The target is phosphoglycolate phosphatase from Pseudomonadota: MTRIVFDLDGTLIDSAADVQGIANALLPPDQPPLTLAETRAFMGEGVPTFLQRMIAARGLDPEGYDTLHKGFLARYDTAVGQTTAYPGVAETLESLRAAGHRLGVCTNKPARPARAVLAHLGLAEYFDVMLGGDSLPQRKPDPAPLLAILANLGDTHALYVGDSETDAATAHAAAVPFLLFTEGYPKGPAEAIDCAGRFSRFAELPDLVAELG

The starting antibody Fv, with VH and VL each numbered sequentially: VH: DVQLQESGPSLVKPSQTLSLTCSVTGDSSKDEPWSWIRKFPGNRLEYMGYVFNPTFTNYNPSLKSRISITRDTSKNQYYLDLNSVTTEDTATYYCANGILKYWGQGTLVTVSA VL: DIVLTQSPATLSVTPGNSVSLSCRASQSIAFTLHWYQQKSHESPRLLIKYRKQRASGIPSRFSGSGSGTDFTLSINSVETEDFGMYFCQQQVNRRFTFGGGTKLEIK

The two are predicted to dock like this:
């Protein structure tokens, strides 16, 4: 039995299209819409960082930040219609629970939209604990949210599963082995990320966990 | 690649504070923990602790009343302060990153009257 | 604390022969065991991470195995540059501990 904690965006779910839709609804009509590639590049470190990157990329007035932030949060809870789980996620989560593992979610996405998308995709039932980016004063790469989730899942061996440099840094600061999903949203070369294992398809994860257990 | 260099005094008197600096250069992540480890005469390694951002530290409980590890992100430097030293604190001190992949060259600190 | 016991304390070997170094944990650490080499006047060098994964640049003659409480570092066909100290290390629950070391020396 292992405690296994997952990142959400770019790991369990492909959510960039919904975030792109929110961002483009907030941009002035005379500005170029964000591309999907830009949206992925701005994601991962929370809504404030996303908006600061969008403001910089489009030369927007920084004094407009509070209006953009309010508008982003107002749309986030319902922006689930273009989001899908990566192939094999639901089956893998079911398999891991059937093997007796305890599962959690550690995300910089705010807790309410994180619950909404997990419920929408029918994934919420697999997780015993979830913390969003607003659940604690700290967010990833600070290890506090990961450590809090792990404490609630028990005292067995732990694994952290994510897709990005932020997730790796979180795991390393928590001294937890990191498993890299290679098909998410890394900022740089995935091969440069230090990890205990890598996988490109969720169907691989149960065997990887068993080998490491 | 990342390079680490320890600096500080080679001789410290008992009851004083041992203060060391780790300077980090090269392609390092700003978002990783930085550790201090020491090697005693007789080849025993002891993990002392790490810092990750000024608000998160993890110290060896045997040292926790005497140790402070801090960071200056603007200078890319990390500091070890060990209070109330005794001759038993004589060791080679290393800094390293959080996954202990990159190590400094080490600096020998002797505690004697 | 989890105690790592390395054996033997000293291992004498003729270059070209193969050796195995043992590390035993006082309780299960699953797969989270790392191996370091330290030659005279040098810093420790990561050899093996997570029981069996060679670090970048480490020759294939080094391999690791084991799980739970019993771990082995194997060196096939020892070369003269391999002599020195070998340490195992773990960090379960953020409590980092090292083994006492095995000295590998020329027979």
């Amino acid at each position: 039995m292992t405690r296994i904690v997952f990142d959400l965006d770019g790991t369990l779910i492909d959510s960039a299209a919904d975030v792109q839709g929110i961002a483009n609804a907030l941009l002035p009509p005379d500005q170029p819409p964000l591309t999907l590639a830009e949206t992925r590049a701005f994601m991962g470190e929370g809504v404030p960082t996303f908006l600061q990157r969008m403001i910089a990329a489009r030369g927007l007035d920084p004094e407009g930040y509070d209006t953009l932030h309010k508008g982003f949060l107002a749309r986030y809870d319902t922006a689930v219609g273009q989001t899908t789980a990566y192939p094999g996620v639901a089956e893998t989560l079911e398999s891991l629970r059937a093997a007796g593992h305890r599962l959690g979610v550690c995300t910089n996405k705010p807790a309410r939209p994180a619950r909404a998308v997990l419920a929408h995709l029918g994934l919420a039932e697999y997780f015993d604990v979830m913390l969003g980016g607003d659940s604690l004063p700290q967010r990833k790469p600070d290890p506090a949210p990961l450590l809090a989730i792990l404490a609630n899942l028990g005292d067995t061996h732990a694994l952290y599963v994510g897709d990005s440099e932020t997730d790796a840094a979180t795991a390393h600061a928590a001294a937890v082995p990191f498993l890299l999903f290679t098909e998410g949203y890394p900022k740089g070369p995935a091969e440069a990320i230090d990890c205990a294992g890598r996988f490109s398809r969720f169907a691989e994860l149960p065997d990887l966990v068993a080998e490491l257990g | 690649d990342v390079q680490l260099q320890e600096s500080g005094p080679s001789l410290v008197k008992p009851s004083q504070t041992l203060s060391l600096t780790c300077s980090v250069t090269g392609d390092s992540s700003k978002d990783e923990p930085w550790s201090w480890i020491r090697k005693f005469p007789g080849n025993r390694l002891e993990y002392m602790g790490y810092v990750f951002n000024p608000t998160f530290t993890n110290y060896n409980p045997s040292l926790k009343s005497r140790i402070s590890i801090t960071r200056d992100t603007s200078k890319n430097q990390y500091y070890l302060d060990l209070n109330s030293v005794t001759t038993e604190d004589t060791a080679t001190y290393y800094c390293a990153n959080g996954i202990l992949k990159y190590w400094g060259q080490g600096t020998l600190v002797t505690v004697s009257a | 604390d989890i105690v790592l016991t390395q054996s033997p304390a000293t291992l004498s070997v003729t270059p070209g022969n193969s050796v195995s170094l043992s590390c035993r944990a006082s309780q299960s650490i699953a797969f989270t065991l790392h191996w370091y080499q330290q030659k005279s006047h040098e810093s420790p060098r990561l050899l093996i991470k997570y029981r069996k994964q060679r670090a970048s640049g480490i020759p294939s003659r080094f391999s690791g195995s084991g799980s739970g409480t019993d771990f082995t570092l194997s060196i096939n066909s020892v070369e003269t540059e391999d002599f020195g100290m070998y340490f195992c290390q773990q960090q379960v629950n953020r409590r980092f501990t090292f083994g006492g070391g095995t000295k590998l020396e020329i027979k």

All structures and outcomes here were computed by modelling and comparing interfaces, and none was measured.

## Round 1: VH 56 and VL 51

With VH Phe56→Met and VL Arg51→Thr, predicted association with the target was strongly disfavored relative to the starting design. Phe56 had rested against Pro143 and Leu147 on the target, while methionine reached only Pro143. Arg51 had hydrogen-bonded to the backbone of target Glu211, and the much shorter threonine made no lasting contact. Either loss could have mattered, and the starting sequence remained the working design.

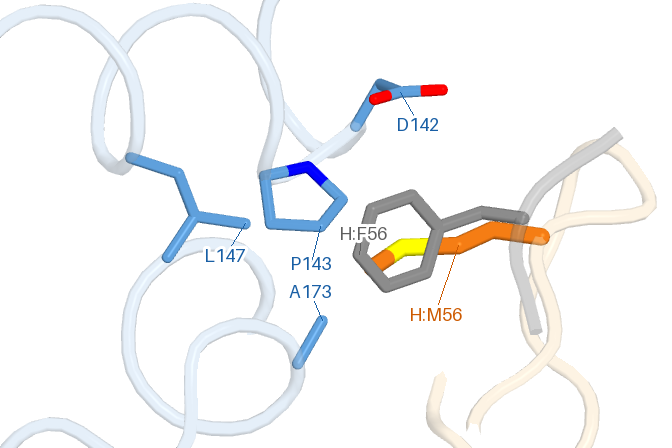
VH Phe56→Met near target Pro143 and Leu147, with the old side chain in gray, the new one in orange and target residues in blue. Dashes in these pictures mark polar contacts in a single prediction; a bond that most other predictions lack is treated as absent in the text.

## Round 2: VH 56, VL 53 and VL 94

The variant with VH Phe56→Leu, VL Gln53→Ile and VL Arg94→Val was a much weaker predicted binder than the working design. Leucine, like methionine, missed target Leu147. Ile53 touched target Ala196 but could not make glutamine's hydrogen bond to its backbone. Arg94 had lain along target Leu147, Ala174 and Ala175, whereas valine kept only Ala175.

Elsewhere, VL Tyr50 gained contact with target Cys195, and VL Ser28 lost its hydrogen bond to target His157. Uncovering Leu147 from both sides plausibly contributed to the drop.

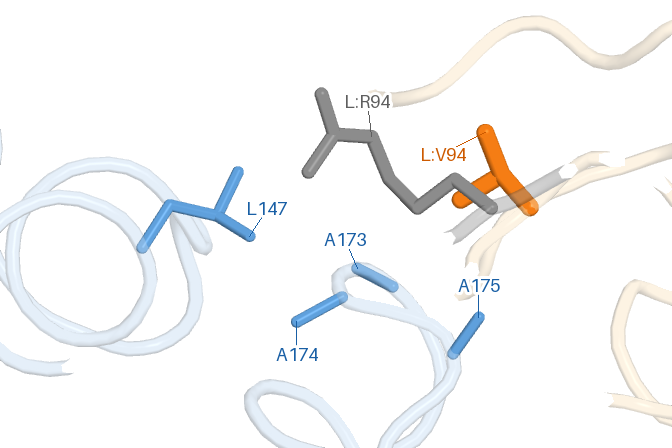
VL Arg94→Val beside target Leu147, Ala174 and Ala175.

## Round 3: VL 50 and 51

The pair VL Tyr50→Phe and VL Arg51→Lys fell far short of the working design in the predictions. Phenylalanine preserved the ring's packing on target Pro177 and Ala196. Lysine kept the positive charge but only grazed target Glu211, losing the backbone hydrogen bond, and a new bond from VH Asn53 to target Asp142 did not compensate. Together with round 1, this suggested that arginine's reach and hydrogen-bonding geometry mattered, although the missing tyrosine hydroxyl could also have contributed.

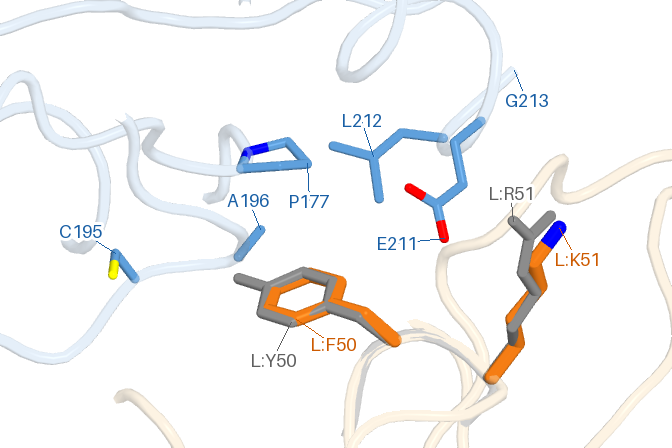
VL Tyr50→Phe and Arg51→Lys near target Pro177, Ala196 and Glu211.

## Round 4: VH 50, VL 29 and VL 30

Predicted affinity after VH Tyr50→His, VL Ile29→Lys and VL Ala30→Trp stood below that of the working design. Histidine retained the hydrogen bond to the backbone of target Ala173. Position 29 stayed marginal, brushing target Gly213 instead of His157. Trp30 kept alanine's contact with His157 and added Gly213, while VL Lys52 gained packing against target Glu211. These added contacts did not explain the decline.

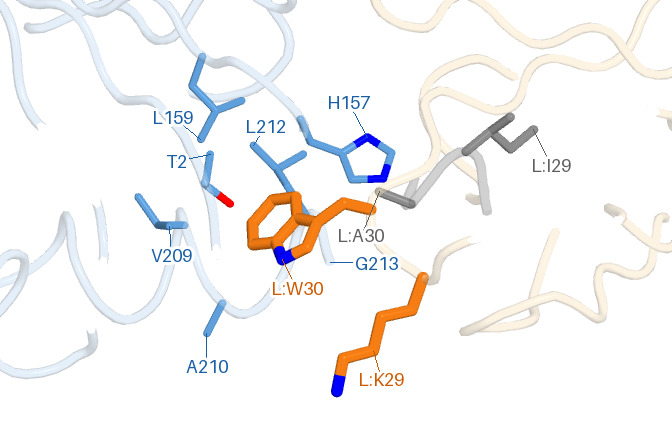
VL Ala30→Trp and Ile29→Lys near target His157, Leu212 and Gly213.

## Round 5: VH 99 and VL 31

In simulations, the variant carrying VH Ile99→Met and VL Phe31→Tyr bound far less favorably than the working design. Ile99 had packed against target His172 and Asp194, and Phe31 against a hydrophobic patch formed by target Leu159, Pro177 and Leu212. The variant could not be placed reliably, so its contacts were unknown. Burying a hydroxyl in such a patch can be costly, but the more flexible methionine might also have been responsible.

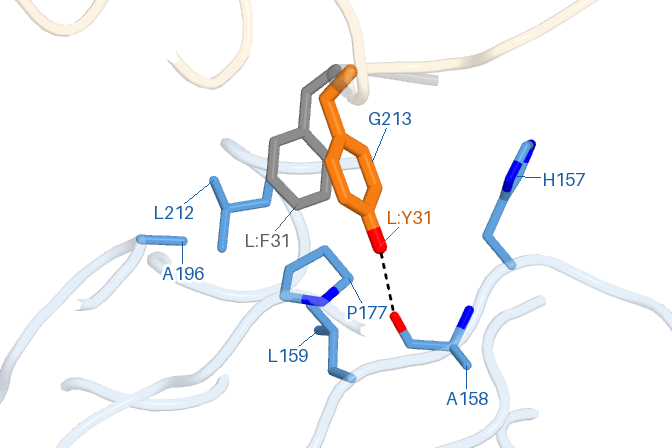
VL Phe31→Tyr among target Leu159, Pro177 and Leu212.

## Round 6: VH 31, VH 56 and VL 50

Modelling indicated that VH Asp31→Thr, VH Phe56→Ala and VL Tyr50→His should together lower affinity. Thr31 still touched target Pro141, and His50 still met target Pro177 and Ala196. The bond from VH Asn53 to target Asp142 appeared again. The evident loss was at position 56, where alanine reached target Pro143 but not Leu147. The decline was milder than with the larger methionine or leucine, hinting that the accompanying substitutions had shaped those outcomes too.

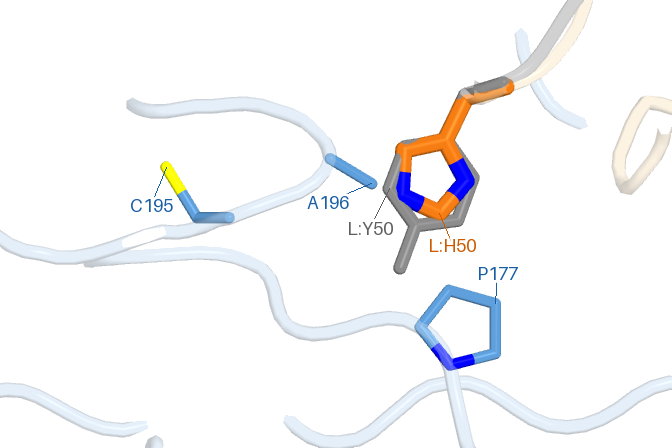
VL Tyr50→His beside target Pro177, Cys195 and Ala196.

## Round 7: VH 29, VH 99 and VL 53

For the binder carrying VH Ser29→Asn, VH Ile99→Leu and VL Gln53→Met, predicted association was favored over the working design. Position 29 had no stable target contact before or after. Leucine packed on target His172 and Asp194, as isoleucine had. Met53 traded the hydrogen bond to the backbone of target Ala196 for packing against that residue, a natural pairing of nonpolar side chains.

VL Phe31 also reached Ala196, and VH Asn53 bonded to target Asp142, while VH Lys101 lost its salt bridge with Asp194. Better packing around Ala196 may have outweighed the lost polar contacts, though no substitution could be credited alone. All three entered the working design.

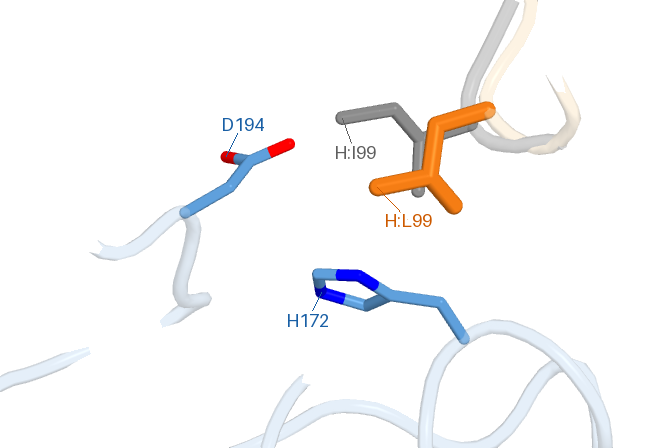
VH Ile99→Leu next to target His172 and Asp194.

## Round 8: VH 33, 50 and 99

Set against the new working design, the variant with VH Pro33→Thr, Tyr50→Met and Leu99→Tyr was a weaker predicted binder. Pro33 had only skimmed target His172 and Ala173, and threonine packed on Ala173. Tyr99 kept leucine's partners, target His172 and Asp194. Met50 touched Ala173 but had no hydroxyl to bond with its backbone, and VL Phe31 lost contact with target Ala196. Those two losses offered a possible explanation.

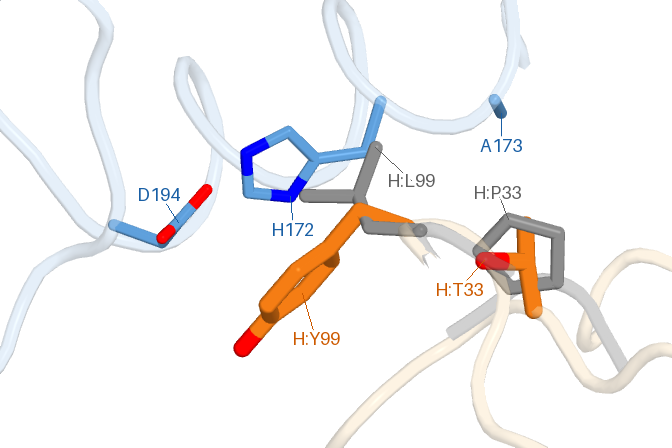
VH Leu99→Tyr and Pro33→Thr near target His172, Ala173 and Asp194.

## Round 9: VH 56 and VL 94

Combining VH Phe56→Tyr with VL Arg94→Ile gave a variant predicted to underperform the working design by a wide margin. Tyrosine kept the ring against target Pro143 and Leu147. Isoleucine held Leu147 and Ala175 but lost target Ala174, as valine had. That small change hardly explained so large a drop. Arginine's length or charge may have mattered, or the added hydroxyl at position 56 may have fitted poorly.

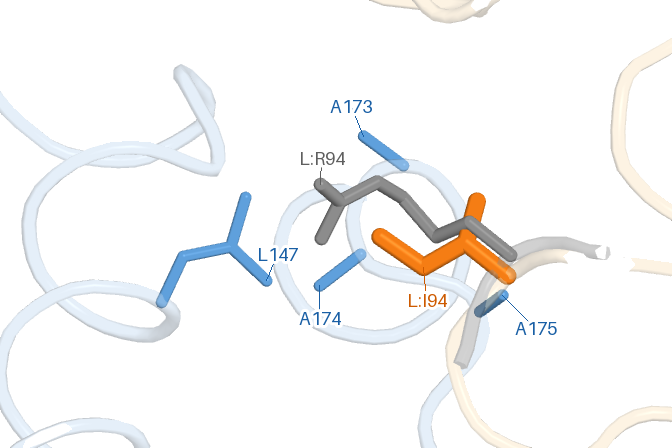
VL Arg94→Ile beside target Leu147, Ala174 and Ala175.

## Round 10: VH 31 and VL 50

After VH Asp31→Ser and VL Tyr50→Ser, computed affinity lay far below that of the working design. Asp31 had touched target Pro141, and Tyr50 had covered target Pro177 and Ala196. No dependable binding position emerged for the variant. Phenylalanine and histidine at VL 50 had both preserved that packing, albeit in poorer designs, so removing the ring was a reasonable suspect.

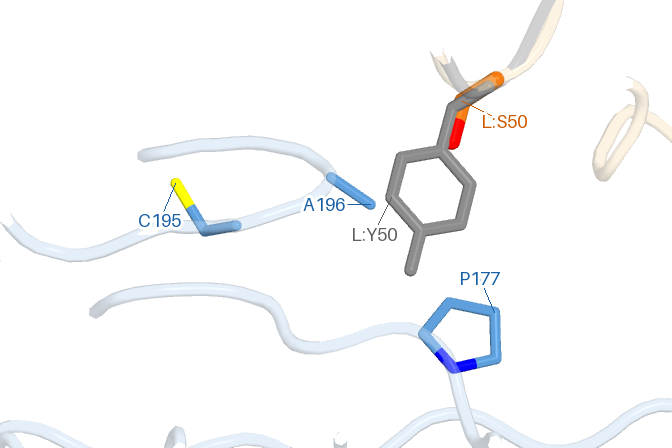
VL Tyr50→Ser near target Pro177 and Ala196, with the variant laid onto the earlier design's pose.

## Round 11: VH 52 and VL 28

The modelled complex with VH Phe52→Gln and VL Ser28→Gly was much less favorable than that of the working design. Phe52 had nestled among target Pro141, Asp142, Pro143 and Ala173, while Ser28 was only just touching target His157. The variant's placement was too uncertain to read new contacts. Aromatic rings pack well against prolines, and polar glutamine was probably a poor stand-in, though glycine could also have loosened CDR-L1.

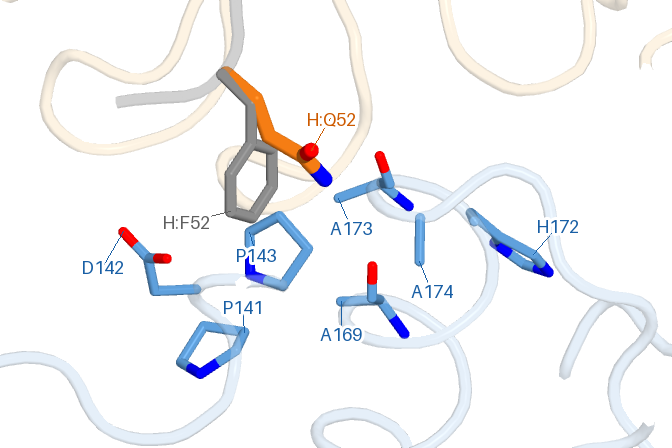
VH Phe52→Gln near target Pro141, Pro143 and Ala173, with the variant overlaid on the earlier design's pose.

## Round 12: VL 31 and 96

In silico, VL Phe31→Leu with VL Phe96→Arg was expected to lower affinity sharply. Phe31 had spanned target Leu159, Pro177, Ala196 and Leu212, and Phe96 had rested on target Ala175. Again the model found no convincing arrangement. Leucine offers less surface than phenylalanine, and arginine would bring a charge to a nonpolar contact, so either might have upset the fit.

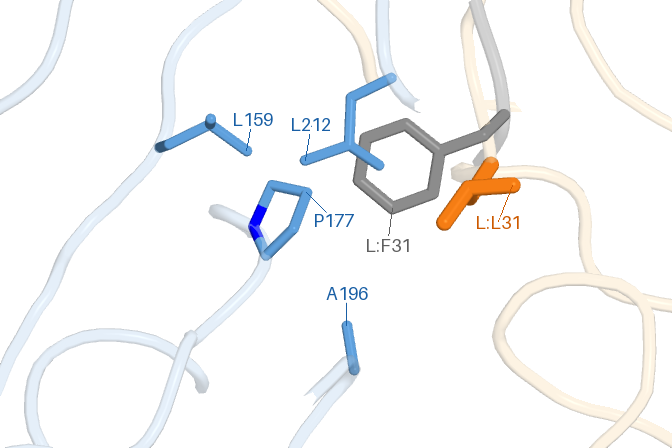
VL Phe31→Leu among target Leu159, Pro177, Ala196 and Leu212.

## Round 13: VH 31 and VL 55

With VH Asp31→Asn and VL Ala55→Leu, association was predicted to be more favorable than in the working design. Asn31 packed on target Pro141 just as aspartate had, and position 55 made no lasting target contact in either form. The contacts did not account for the gain. Removing a negative charge near target Asp142 might have helped, although neutral threonine and serine had appeared there in poorer combinations. Both substitutions were carried forward.

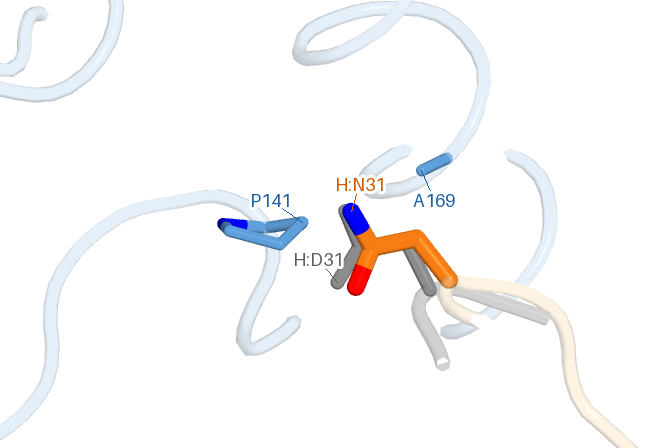
VH Asp31→Asn near target Pro141 and Ala169.

## Round 14: VH 33, VL 50 and VL 94

The variant with VH Pro33→Ala, VL Tyr50→Glu and VL Arg94→Ile was a far weaker predicted binder than the updated working design. On the target, Pro33 had been packing on His172 and Ala173, Tyr50 on Pro177 and Ala196, and Arg94 on Leu147, Ala174 and Ala175. The new complex could not be modelled with confidence. Glutamate would put a charge against a nonpolar surface, and Ile94 had already featured in a large decline, but their effects could not be separated.

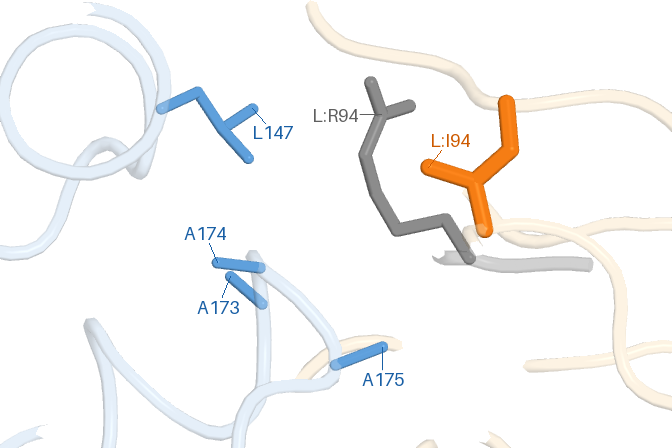
VL Arg94→Ile near target Leu147, Ala174 and Ala175, with the variant superimposed on the earlier design's pose.

## Round 15: VH 30 and 54

The pair VH Lys30→Ile and VH Pro54→Glu outperformed the working design in the predictions. Neither position held a steady target contact before or after. Meanwhile, VH Pro33 lost its packing on target Ala173, and VH Leu99 lost its packing on target Asp194. The contacts therefore offered no explanation, though an indirect effect on the shapes of CDR-H1 and CDR-H2 was possible. Both substitutions joined the working design.

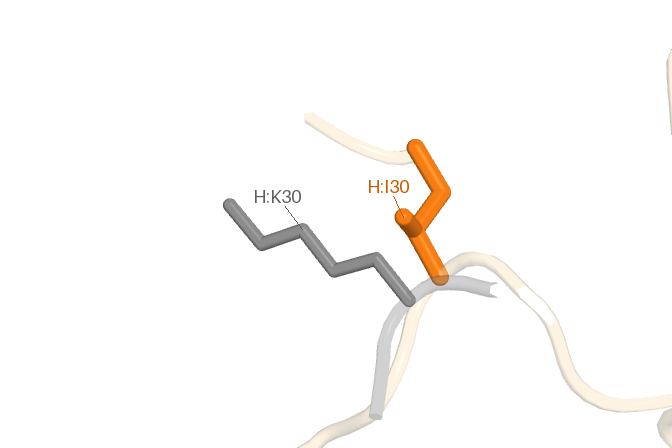
VH Lys30→Ile, with no target residue close enough to be drawn.

## Round 16: VH 55 and VL 28

Predicted affinity after VH Thr55→Ile and VL Ser28→Ala stood far below that of the working design. Thr55 had lightly brushed target Asp142, and Ser28 had been hydrogen-bonded to target His157. The variant yielded no trustworthy placement. Both substitutions removed a hydroxyl near a polar target residue, and alanine could not have made serine's side-chain bond, but the cause remained uncertain.

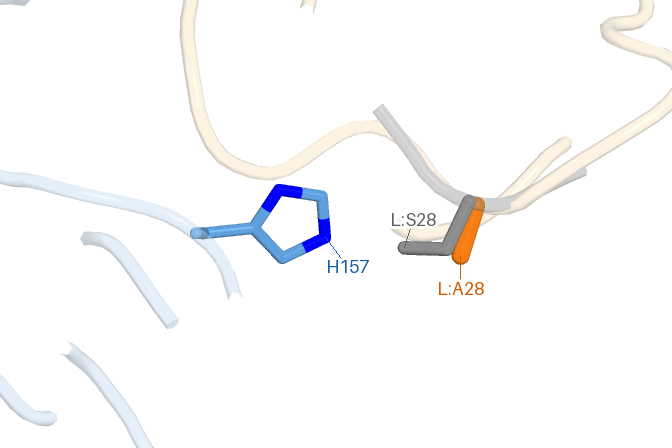
VL Ser28→Ala beside target His157, with the variant laid onto the earlier design's pose.

## The final design

The best design came from round 15, with a confidently modelled interface and far better predicted binding than the start. It carried VH Ser29→Asn, Lys30→Ile, Asp31→Asn, Pro54→Glu and Ile99→Leu, plus VL Gln53→Met and Ala55→Leu.

Its sequence: VH: DVQLQESGPSLVKPSQTLSLTCSVTGDSNINEPWSWIRKFPGNRLEYMGYVFNETFTNYNPSLKSRISITRDTSKNQYYLDLNSVTTEDTATYYCANGLLKYWGQGTLVTVSA VL: DIVLTQSPATLSVTPGNSVSLSCRASQSIAFTLHWYQQKSHESPRLLIKYRKMRLSGIPSRFSGSGSGTDFTLSINSVETEDFGMYFCQQQVNRRFTFGGGTKLEIK

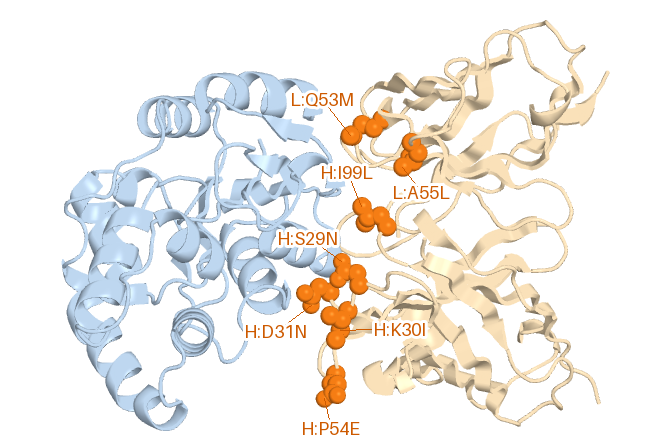
The whole final complex, with the target in pale blue, the binder in pale orange and side chains that differ from the start as orange spheres.

## What this target wants

The predictions favored aromatic rings on the target's proline-containing patches: VH Phe52 on Pro141 and Pro143, VH Phe56 across Pro143 and Leu147, VL Phe31 among Leu159, Pro177, Ala196 and Leu212, and VL Tyr50 on Pro177 and Ala196. Nonpolar VL Met53 and Phe96 added packing on target Ala196 and Ala175, and the long VL Arg94 lay along target Leu147 and Ala174.

They also favored well-placed polar partners. VH Tyr50 and VL Arg51 bonded to the target backbone at Ala173 and Glu211, respectively, while VH Asn53 bonded to target Asp142 and VL Ser28 to target His157. VL Lys49 and Lys52 supplied positive charges for target Asp194 and Glu211.

Since substitutions were always tested in groups, individual effects remained inferences. Still, the predictions argued against shrinking the contact rings, making them more polar, or replacing either arginine, even with lysine at VL 51. The predicted gains came from sets that left those residues intact and made modest changes at contact positions or altered loop residues that did not touch the target.